Target, the C-terminal phosphagen kinase domain of arginine kinase Oct f 2 from Amphioctopus fangsiao: MIVSTRVRVGRSHDSFGFPPVLKKDDRIKMEQVSVEALKSLDGELAGSYFPLANMSADVQKQLTEDHFLFNDSDRFLKAASGYDDWPIGRGIYFSENKTFLCWVNEEDHLRLISMQKGGNLGEVYKRLVSAINKMEKKLNFAKKDNMGYLTFCPSNLGTTMRASVHIKIPKLSQRSDFKSICDKYNLQARGIHGEHTESVCGVYDISNKRRMGLTEYEAVTEMMRGVNEIIREETNS

Starting minibinder, 83 residues: MYEPTYEEVEKLIKFFLAYHIEDEEKSKLEPEGQGWRVTLKGDDGEIRSIYIDFDESKGSEALIKFLLSLFELYDILEDEDLI

Predicted starting complex, target first:
């Protein structure tokens, strides 16, 4: 029923401007300190960093097939097209077993993502927290009392966290009360996923809406309760 | 903490609009007072605008106010189906 689970957060370095206004030298410096922190990750988080510049065809193919590479859709490339340093200082880190990745210098300085097949949201969340805590030993993340962590992308404001599952709900998704169930748990549901417009019938991306006025733990807990109700309703349909 | 200049914030708003709005003709950014006016045209033709205030002399306080303004702008973009 649950196909996959993902939790994502955004983070900014305290001493750098946001990615769209970084000059080339500062972008390279920010990349270097981020990579040094990422390379200190060990255990299940151990992996490799791949600069976007001169990325090998094999790596690019692998990341594209796994949907890990930066969305190179028209909007990001269009927004970045006036930069004289593209794609310098941008890259992606991913763990050897592909359960953790970090984008460097996309819209935010860092986007840390924990994921796996199946529906163990607690395990996915715990892995992400472990990565964040280890990174914080080496990096100073921008934060402000009462705001939490600061990022450029406003969808990250507050907890900075988005948790999502891909779930097969062919019966529930046809019911007129599906939206009200999602609303009860503050969930966003999107029925189409894949390469731009491709979809799998009855497969939905279910994610948390709330990022302000609650903790990361409360957000994950609310998400878990909502997903469990969705599973129960699908099973009883 | 990052303390942006007026010019840097203008670039950030321009990037934000270009990155998040598919149809660039649906938004306009104009200087106004010490900040900017963002004008949006929704799918139904409704015109909305939001003022983004920015006082560079306020340092990190100005950054926080700016980020809250971006949060509000993002909500408007979602409500108007521009993202």
């Amino acid at each position: 029923m649950i196909v996959s689970t993902r939790v994502r957060v955004g983070r900014s370095h305290d001493s750098f401007g946001f990615p769209p206004v970084l000059k080339k030298d500062d972008r390279i410096k920010m990349e270097q300190v981020s990579v040094e922190a990422l390379k200190s990750l060990d255990g299940e988080l151990a992996g490799s960093y791949f600069p976007l510049a001169n990325m090998s065809a094999d790596v690019q193919k692998q990341l594209t097939e796994d949907h890990f590479l930066f969305n190179d859709s028209d909007r990001f490339l269009k927004a970045a097209s006036g930069y004289d340093d593209w794609p310098i200082g941008r890259g992606i880190y991913f763990s050897e077993n592909k359960t953790f990745l970090c984008w460097v210098n996309e819209e935010d300085h860092l986007r840390l993502i924990s994921m796996q097949k199946g529906g163990n949201l607690g395990e996915v969340y715990k892995r992400l927290v472990s990565a964040i805590n280890k990174m914080e030993k080496k990096l100073n993340f921008a934060k402000k009392d009462n705001m939490g962590y600061l990022t450029f992308c406003p969808s990250n404001l507050g907890t900075t966290m988005r948790a999502s599952v891909h779930i097969k709900i062919p019966k529930l998704s046809q019911r007129s009360d599906f939206k009200s169930i999602c609303d009860k748990y503050n969930l966003q549901a999107r029925g189409i996923h894949g390469e731009h417009t491709e979809s799998v019938c009855g497969v939905y991306d279910i994610s948390n809406k709330r990022r302000m006025g609650l903790t990361e733990y409360e957000a994950v807990t609310e998400m878990m309760r909502g997903v469990n109700e969705i599973i129960r309703e699908e099973t009883n349909s | 903490m990052y303390e942006p200049t007026y010019e840097e914030v203008e670039k950030l708003i321009k990037f934000f609009l270009a990155y998040h709005i598919e149809d660039e003709e649906k938004s306009k950014l104009e200087p106004e007072g010490q900040g900017w006016r963002v004008t949006l045209k929704g799918d139904d033709g409704e015109i909305r605008s939001i003022y983004i205030d920015f006082d560079e002399s306020k340092g990190s306080e100005a950054l926080i106010k700016f980020l809250l303004s971006l949060f509000e702008l993002y909500d408007i973009l979602e409500d108007e189906d521009l993202i």

The site is a largely nonpolar patch built from target loops, including F18, P20, V21, L150 and F152, with a helix around A79 and charged residues such as E107 and K144 alongside. The binder covers it with two helices and its N-terminal loop.

All structures and binding outcomes here are computed predictions, not measurements. Each variant is built on and compared with the parent sequence, the best design up to that point.

With Y2W+L68I applied, predicted binding is slightly enhanced. In the N-terminal loop, tyrosine 2 lies against target F16, G17 and F18. The larger tryptophan keeps these contacts and reaches target S15 and V21. On helix 2, position 68 meets target M147 with either side chain, while binder L63 eases off target F18. The wider ring plausibly supplies the gain, though neither swap is tested alone. Both carry forward.

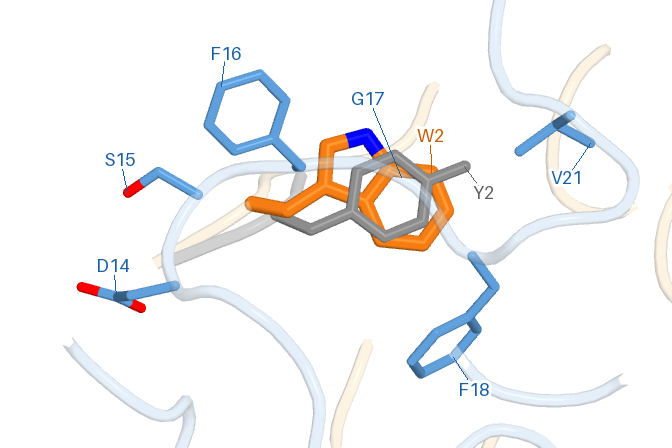
Y2W, with the old side chain in gray, the new in orange, and target D14 to F18 and V21 in blue. These views use one predicted model apiece and draw its polar contacts as dashes; some don't hold up in repeat predictions, and the text doesn't count them.

The H20R+S60E+F71V variant's computed affinity is about the same as the parent's. On helix 1, R20 turns a hydrogen bond to target E107 into a salt bridge. On helix 2, E60 pairs with target K144 where serine had no steady partner, and V71 keeps target L157 while adding P154. The charges are complementary but bring no net benefit in this combination, so the parent sequence stays.

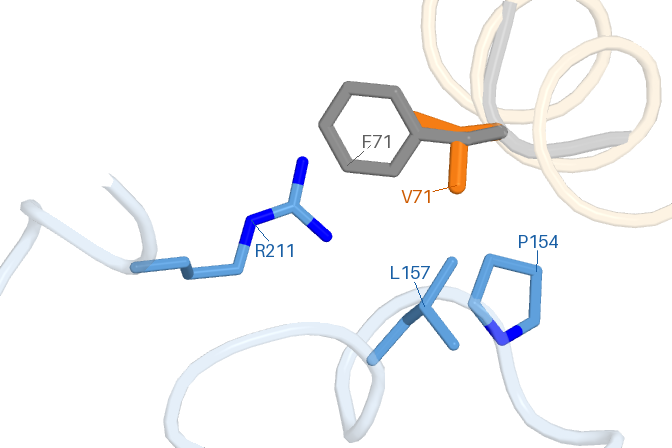
F71V beside target P154, L157 and R211.

The predicted outcome of F16W+H20R+L70W is a loss of binding. On helix 1, W16 touches target F152 and P154, as phenylalanine did. On helix 2, W70 trades leucine's packing against target F152 for a hydrogen bond to its backbone and contact with P154. R20 only grazes target E107, and binder Y19 loses its hydrogen bond to target E106. Two tryptophans on the same loop may crowd these polar pairings.

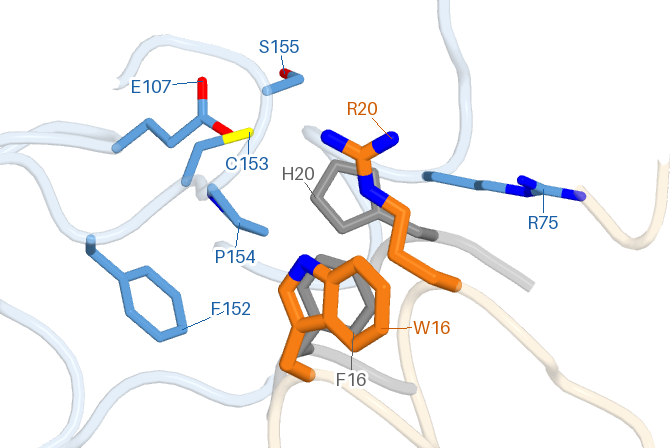
H20R and F16W with target R75, E107 and F152 to S155.

With L12F+I21W+Y74V applied, modelled binding is sharply reduced. The variant cannot be placed reliably on the target, so only the old contacts offer clues. Binder L12, on helix 1, nestles among target F18, P20, V21 and F152, whereas loop residue I21 skims target K78 and Y74 on helix 2 rests on target P154. An oversized ring at 12 is a reasonable suspect, but the other swaps may contribute.

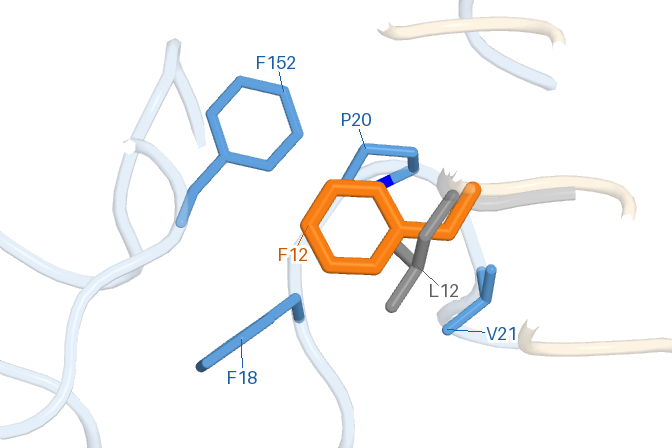
L12F among target F18, P20, V21 and F152.

For L63F+I68L, expected affinity is slightly lower than the parent's. On helix 2, F63 firms up a marginal contact with target F18, and L68 still meets target M147. Binder M1 and I64, however, both lose target L150. A local improvement may be offset by looser packing nearby.

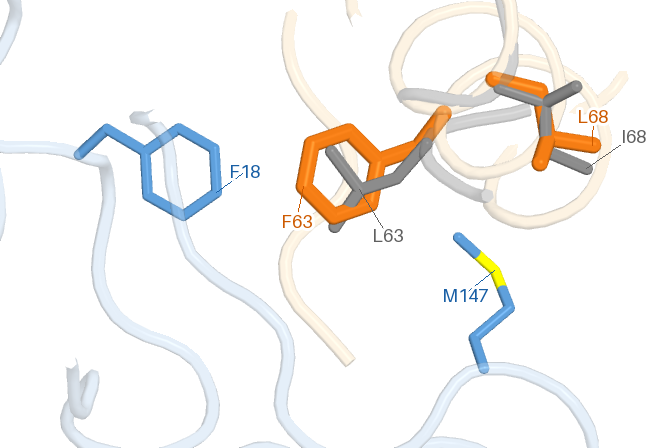
I68L and L63F with target F18 and M147.

The computed outcome of F71V+E80L is a slight gain in binding. The smaller side chain at 71 shifts from target L157 to P154, while position 80, farther along helix 2, has no steady target contact in either form. Binder Y19 picks up target F76, but the hydrogen bonds to target E106 and E107 disappear. These contacts do not clearly explain the gain. Both swaps join the parent sequence.

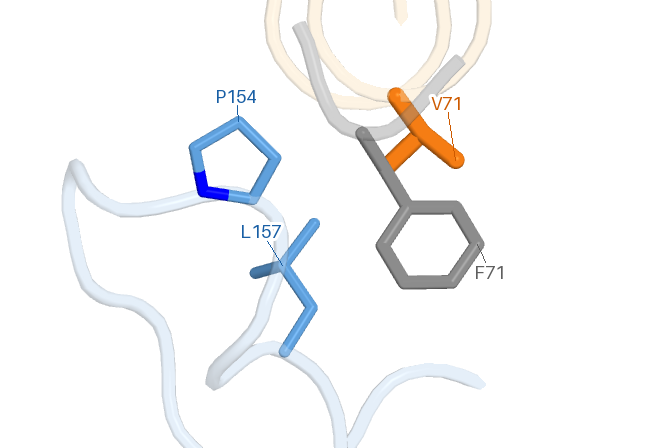
F71V with target P154 and L157.

With I68L+Y74H applied, binding is predicted to be maintained. Leucine meets target M147 just as isoleucine does, and H74 settles against target P154, which tyrosine only brushes in this parent. Both swaps preserve the general character of the side chain, which may be why little changes. Neither is kept.

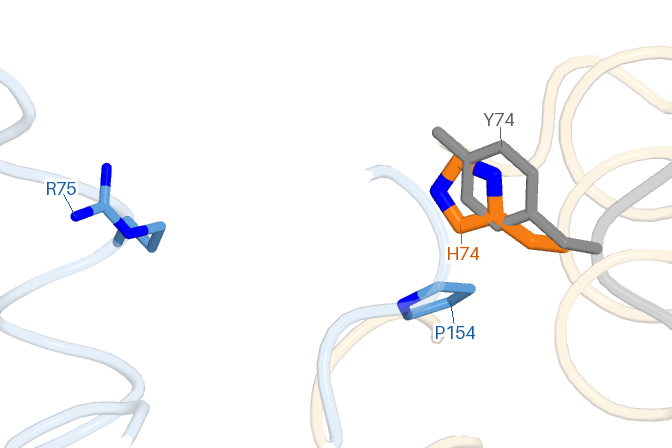
Y74H near target R75 and P154.

The M1Y+L67S+Y74D variant's modelled affinity is far lower, and no dependable bound arrangement emerges. In the parent sequence, N-terminal M1 touches target L150, L67 on helix 2 spans target F18 and L150, and Y74 lies near target P154. Serine at 67 would strip nonpolar cover from the patch, and aspartate at 74 would put a charge beside proline. Either could matter, as could the bulkier residue 1.

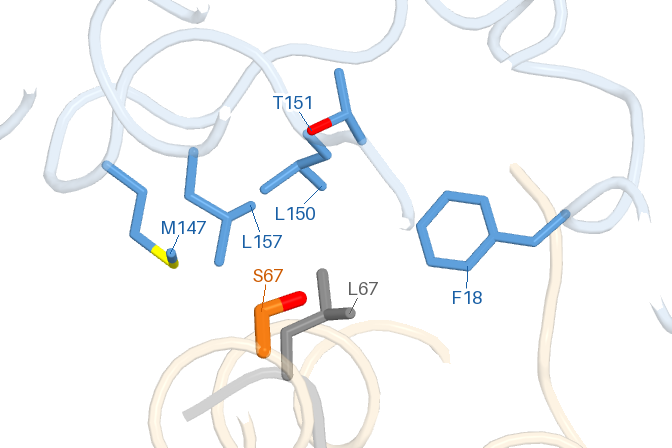
L67S with target F18, M147, L150, T151 and L157.

The expected outcome of S27A+W36F is a loss of binding. These positions lie on strands 1 and 2, without steady target contact before or after. Binder Y19 leaves target F76 and forms hydrogen bonds with target K78 and E106. An indirect effect through the binder's fold is possible, but the contacts leave the loss unexplained.

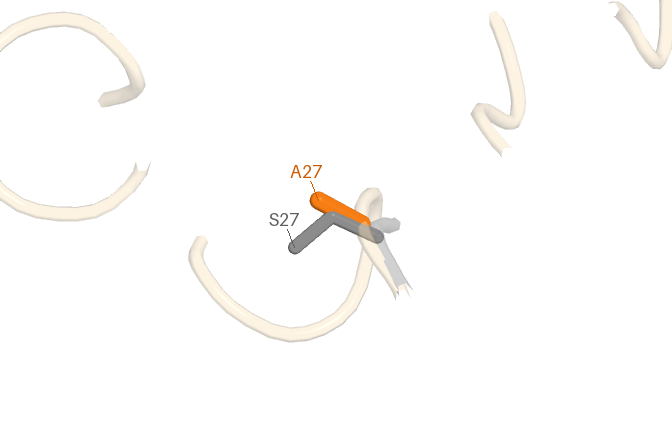
S27A, with the old binder laid onto the new pose and no target residue near enough to draw.

With F16H+Y74H applied, computed binding is reduced. H16 keeps target P154 but gives up target F152, while H74 closes in on P154. Since Y74H was tolerated alongside I68L, suspicion falls on position 16, where a smaller, more polar ring probably suits the nonpolar surface less well.

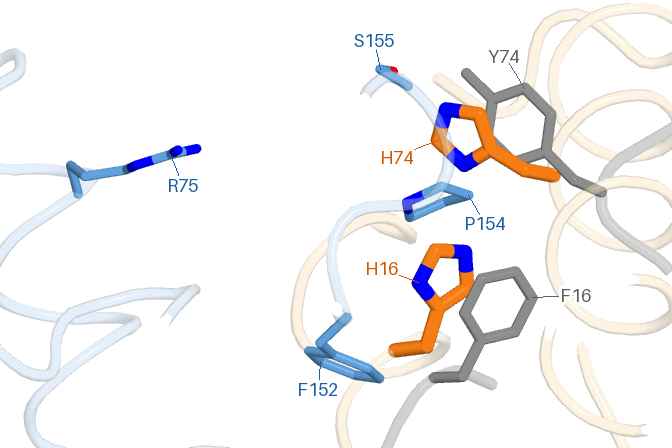
F16H and Y74H with target R75, F152, P154 and S155.

The predicted affinity of Y19W+L70V roughly matches the parent's. On helix 1, tyrosine 19 lies against target F76 and A79, whereas tryptophan covers target K78, A79 and Y83. The shorter V70 moves from target F152 to P154, and binder F66 takes up contact with F152. The exchanges seem to balance, and the parent sequence stands.

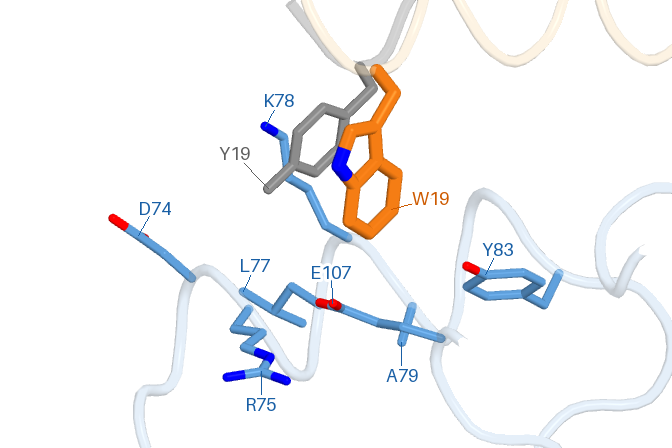
Y19W with target R75, K78, A79, Y83 and E107.

The modelled outcome of W2S+L12S+V71I is a large loss of binding, with no trustworthy placement on the target. In the parent sequence, W2 and L12 both cover target F18 and V21, and L12 also reaches target P20 and F152. Small, polar serines cannot replace that surface. This probably matters more than the extra carbon at 71, beside target P154, although the effects are not separated.

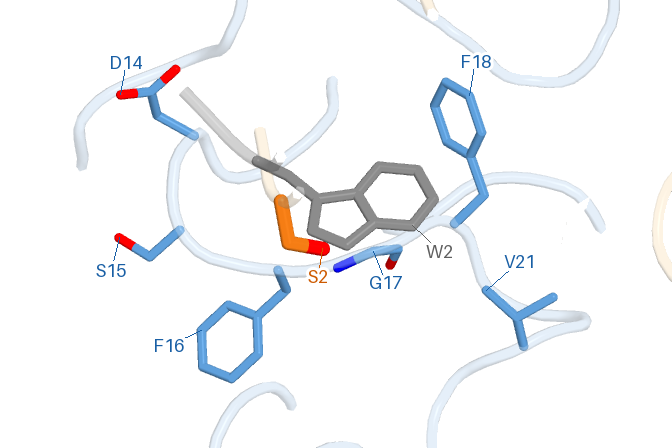
W2S with target D14 to F18 and V21.

With F16M+Y19I applied, binding is expected to weaken. M16 holds target P154 but not F152, and I19 holds target A79 but not F76. Each swap removes a contact between aromatic rings, suggesting that nonpolar character alone is not enough along this part of helix 1. A new salt bridge from binder E22 to target K78 does not make up the difference.

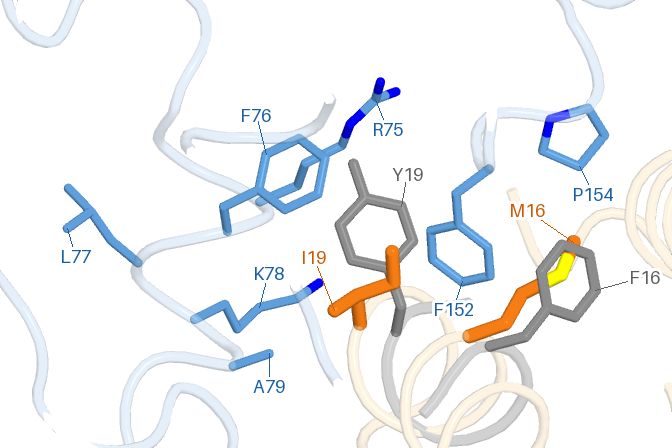
Y19I and F16M with target R75 to A79, F152 and P154.

The E3L+R48E+L77M variant's computed affinity is probably lower. The swaps sit in the N-terminal loop, strand 3 and helix 2, and none engages the target steadily in either form. Binder Y19 exchanges packing on target F76 for hydrogen bonds with target R75 and K78, but no clear cause is visible.

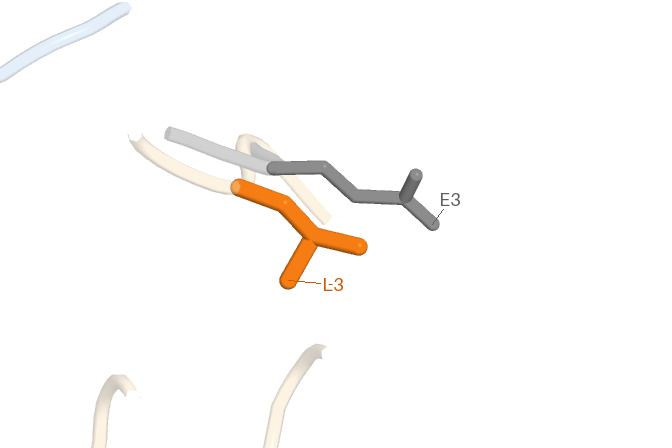
E3L, with no target residue close enough to show.

The predicted outcome of F16H+H20R+S69D is a loss of binding. This time H16 keeps target F152 and loses P154, again covering only part of what phenylalanine spans. R20 gains a salt bridge to target E107 but also approaches the like charge of target K78. D69, on helix 2, makes no lasting contact. The result fits a preference for phenylalanine at 16, perhaps compounded by repulsion.

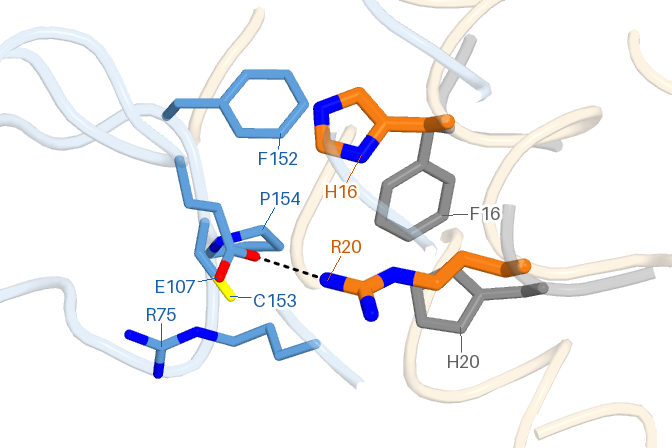
F16H and H20R with target R75, E107 and F152 to P154.

With K11H+V71Y applied, modelled binding is essentially maintained. On helix 1, H11 keeps the hydrogen bond to the backbone of target P20 and adds packing there, but forfeits lysine's salt bridge to target D84. Y71 leaves target P154 for M147, L157 and M212. Position 71 appears to have room for quite different side chains. The parent sequence is unchanged.

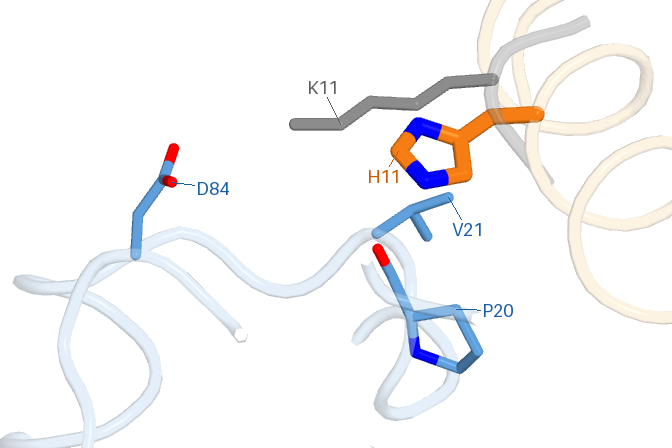
K11H with target P20, V21 and D84.

The H20R+S60E+Y74H variant's expected affinity is slightly higher. Positions 20 and 60, without steady partners in the parent sequence, now form salt bridges with target E107 and K144, respectively. H74 sits more firmly on target P154, and binder Y19 regains its hydrogen bond to target E106. Charge pairing plausibly helps, yet the same bridges gave no gain in the earlier variant with F71V, so any benefit seems to depend on context. All three swaps carry forward.

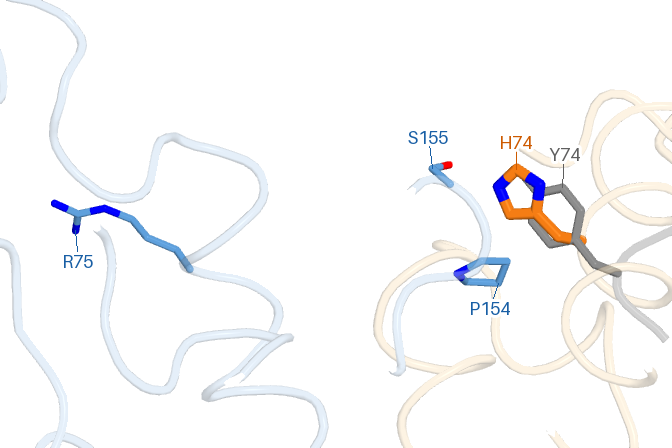
Y74H with target R75, P154 and S155.

The computed outcome of E8S+K11I+I68F is a loss of binding. Positions 8 and 11 on helix 1 still touch target V21, and F68 still touches target M147, but binder I64 loses target L150. The larger ring may disturb its neighbors, or removing two charged residues may unsettle helix 1. The contacts cannot distinguish these readings.

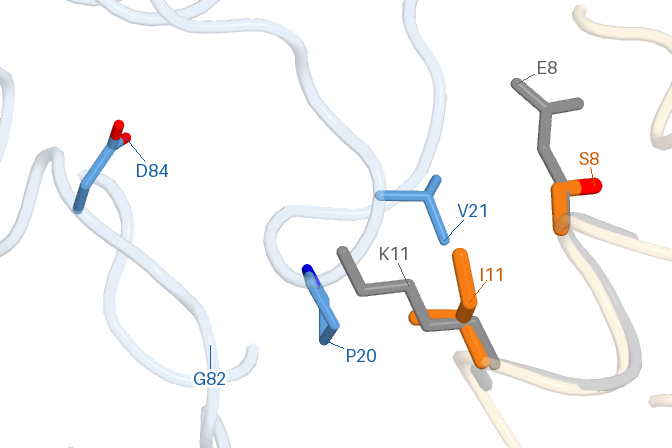
K11I and E8S with target P20, V21, G82 and D84.

With E3L+S27A+L63F applied, predicted binding is slightly enhanced. F63 lies against target F18, which leucine scarcely reaches, while positions 3 and 27 remain off the interface. The aromatic contact is the most direct explanation, but each of these swaps also appeared in a less favored variant, so none earns the credit alone. All three are kept.

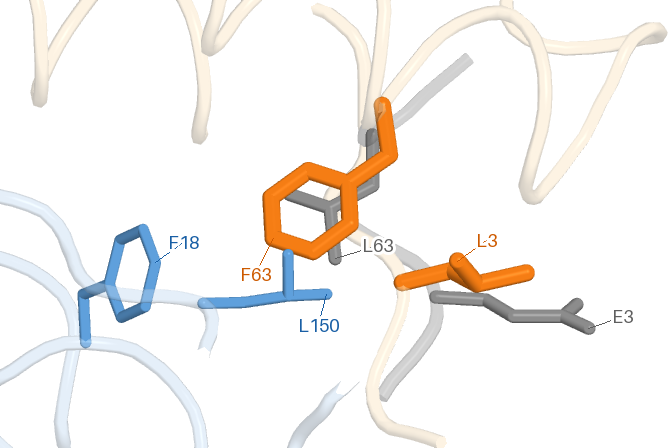
L63F and E3L with target F18 and L150.

The best design overall carries Y2W+E3L+H20R+S27A+S60E+L63F+L68I+F71V+Y74H+E80L. Although each accepted step is slight, it is predicted to bind far better than the start.

Final sequence: MWLPTYEEVEKLIKFFLAYRIEDEEKAKLEPEGQGWRVTLKGDDGEIRSIYIDFDESKGEEAFIKFLISLVELHDILEDLDLI

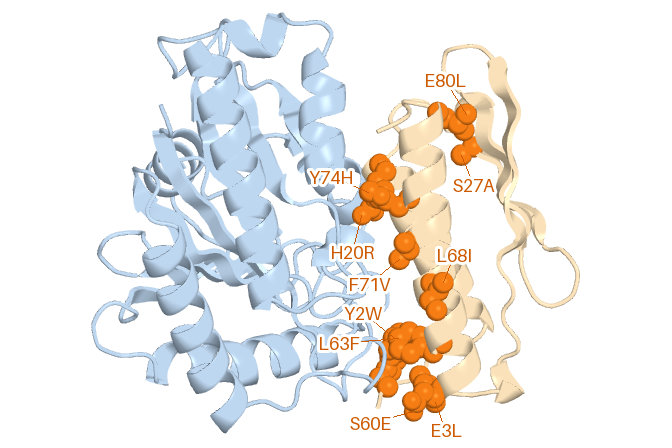
The whole final complex, with the target in pale blue, the binder in pale orange and side chains that differ from the start as orange spheres.

The predictions favor a binder that covers the target's nonpolar loops with closely fitting side chains. That means tryptophan at 2 over target S15 to F18 and V21, leucine at 12 among target F18, P20, V21 and F152, and leucine at 67 against target F18 and L150. Phenylalanine at 16 spans target F152 and P154, and every variant replacing it fares worse. An aromatic residue at 19 appears to suit the target helix around A79. These preferences are inferred from swaps made in groups.

Around that core, the favored design pairs arginine 20 with target E107 and glutamate 60 with target K144. It also places phenylalanine 63 on target F18, isoleucines 64 and 68 on target M147, and valine 71 and histidine 74 on target P154, with some latitude at 71. The predictions argue against small polar residues at 2, 12 and 67, against extra bulk at 12 or at 16 and 70 together, and against counting on a new salt bridge to repay lost packing in the core.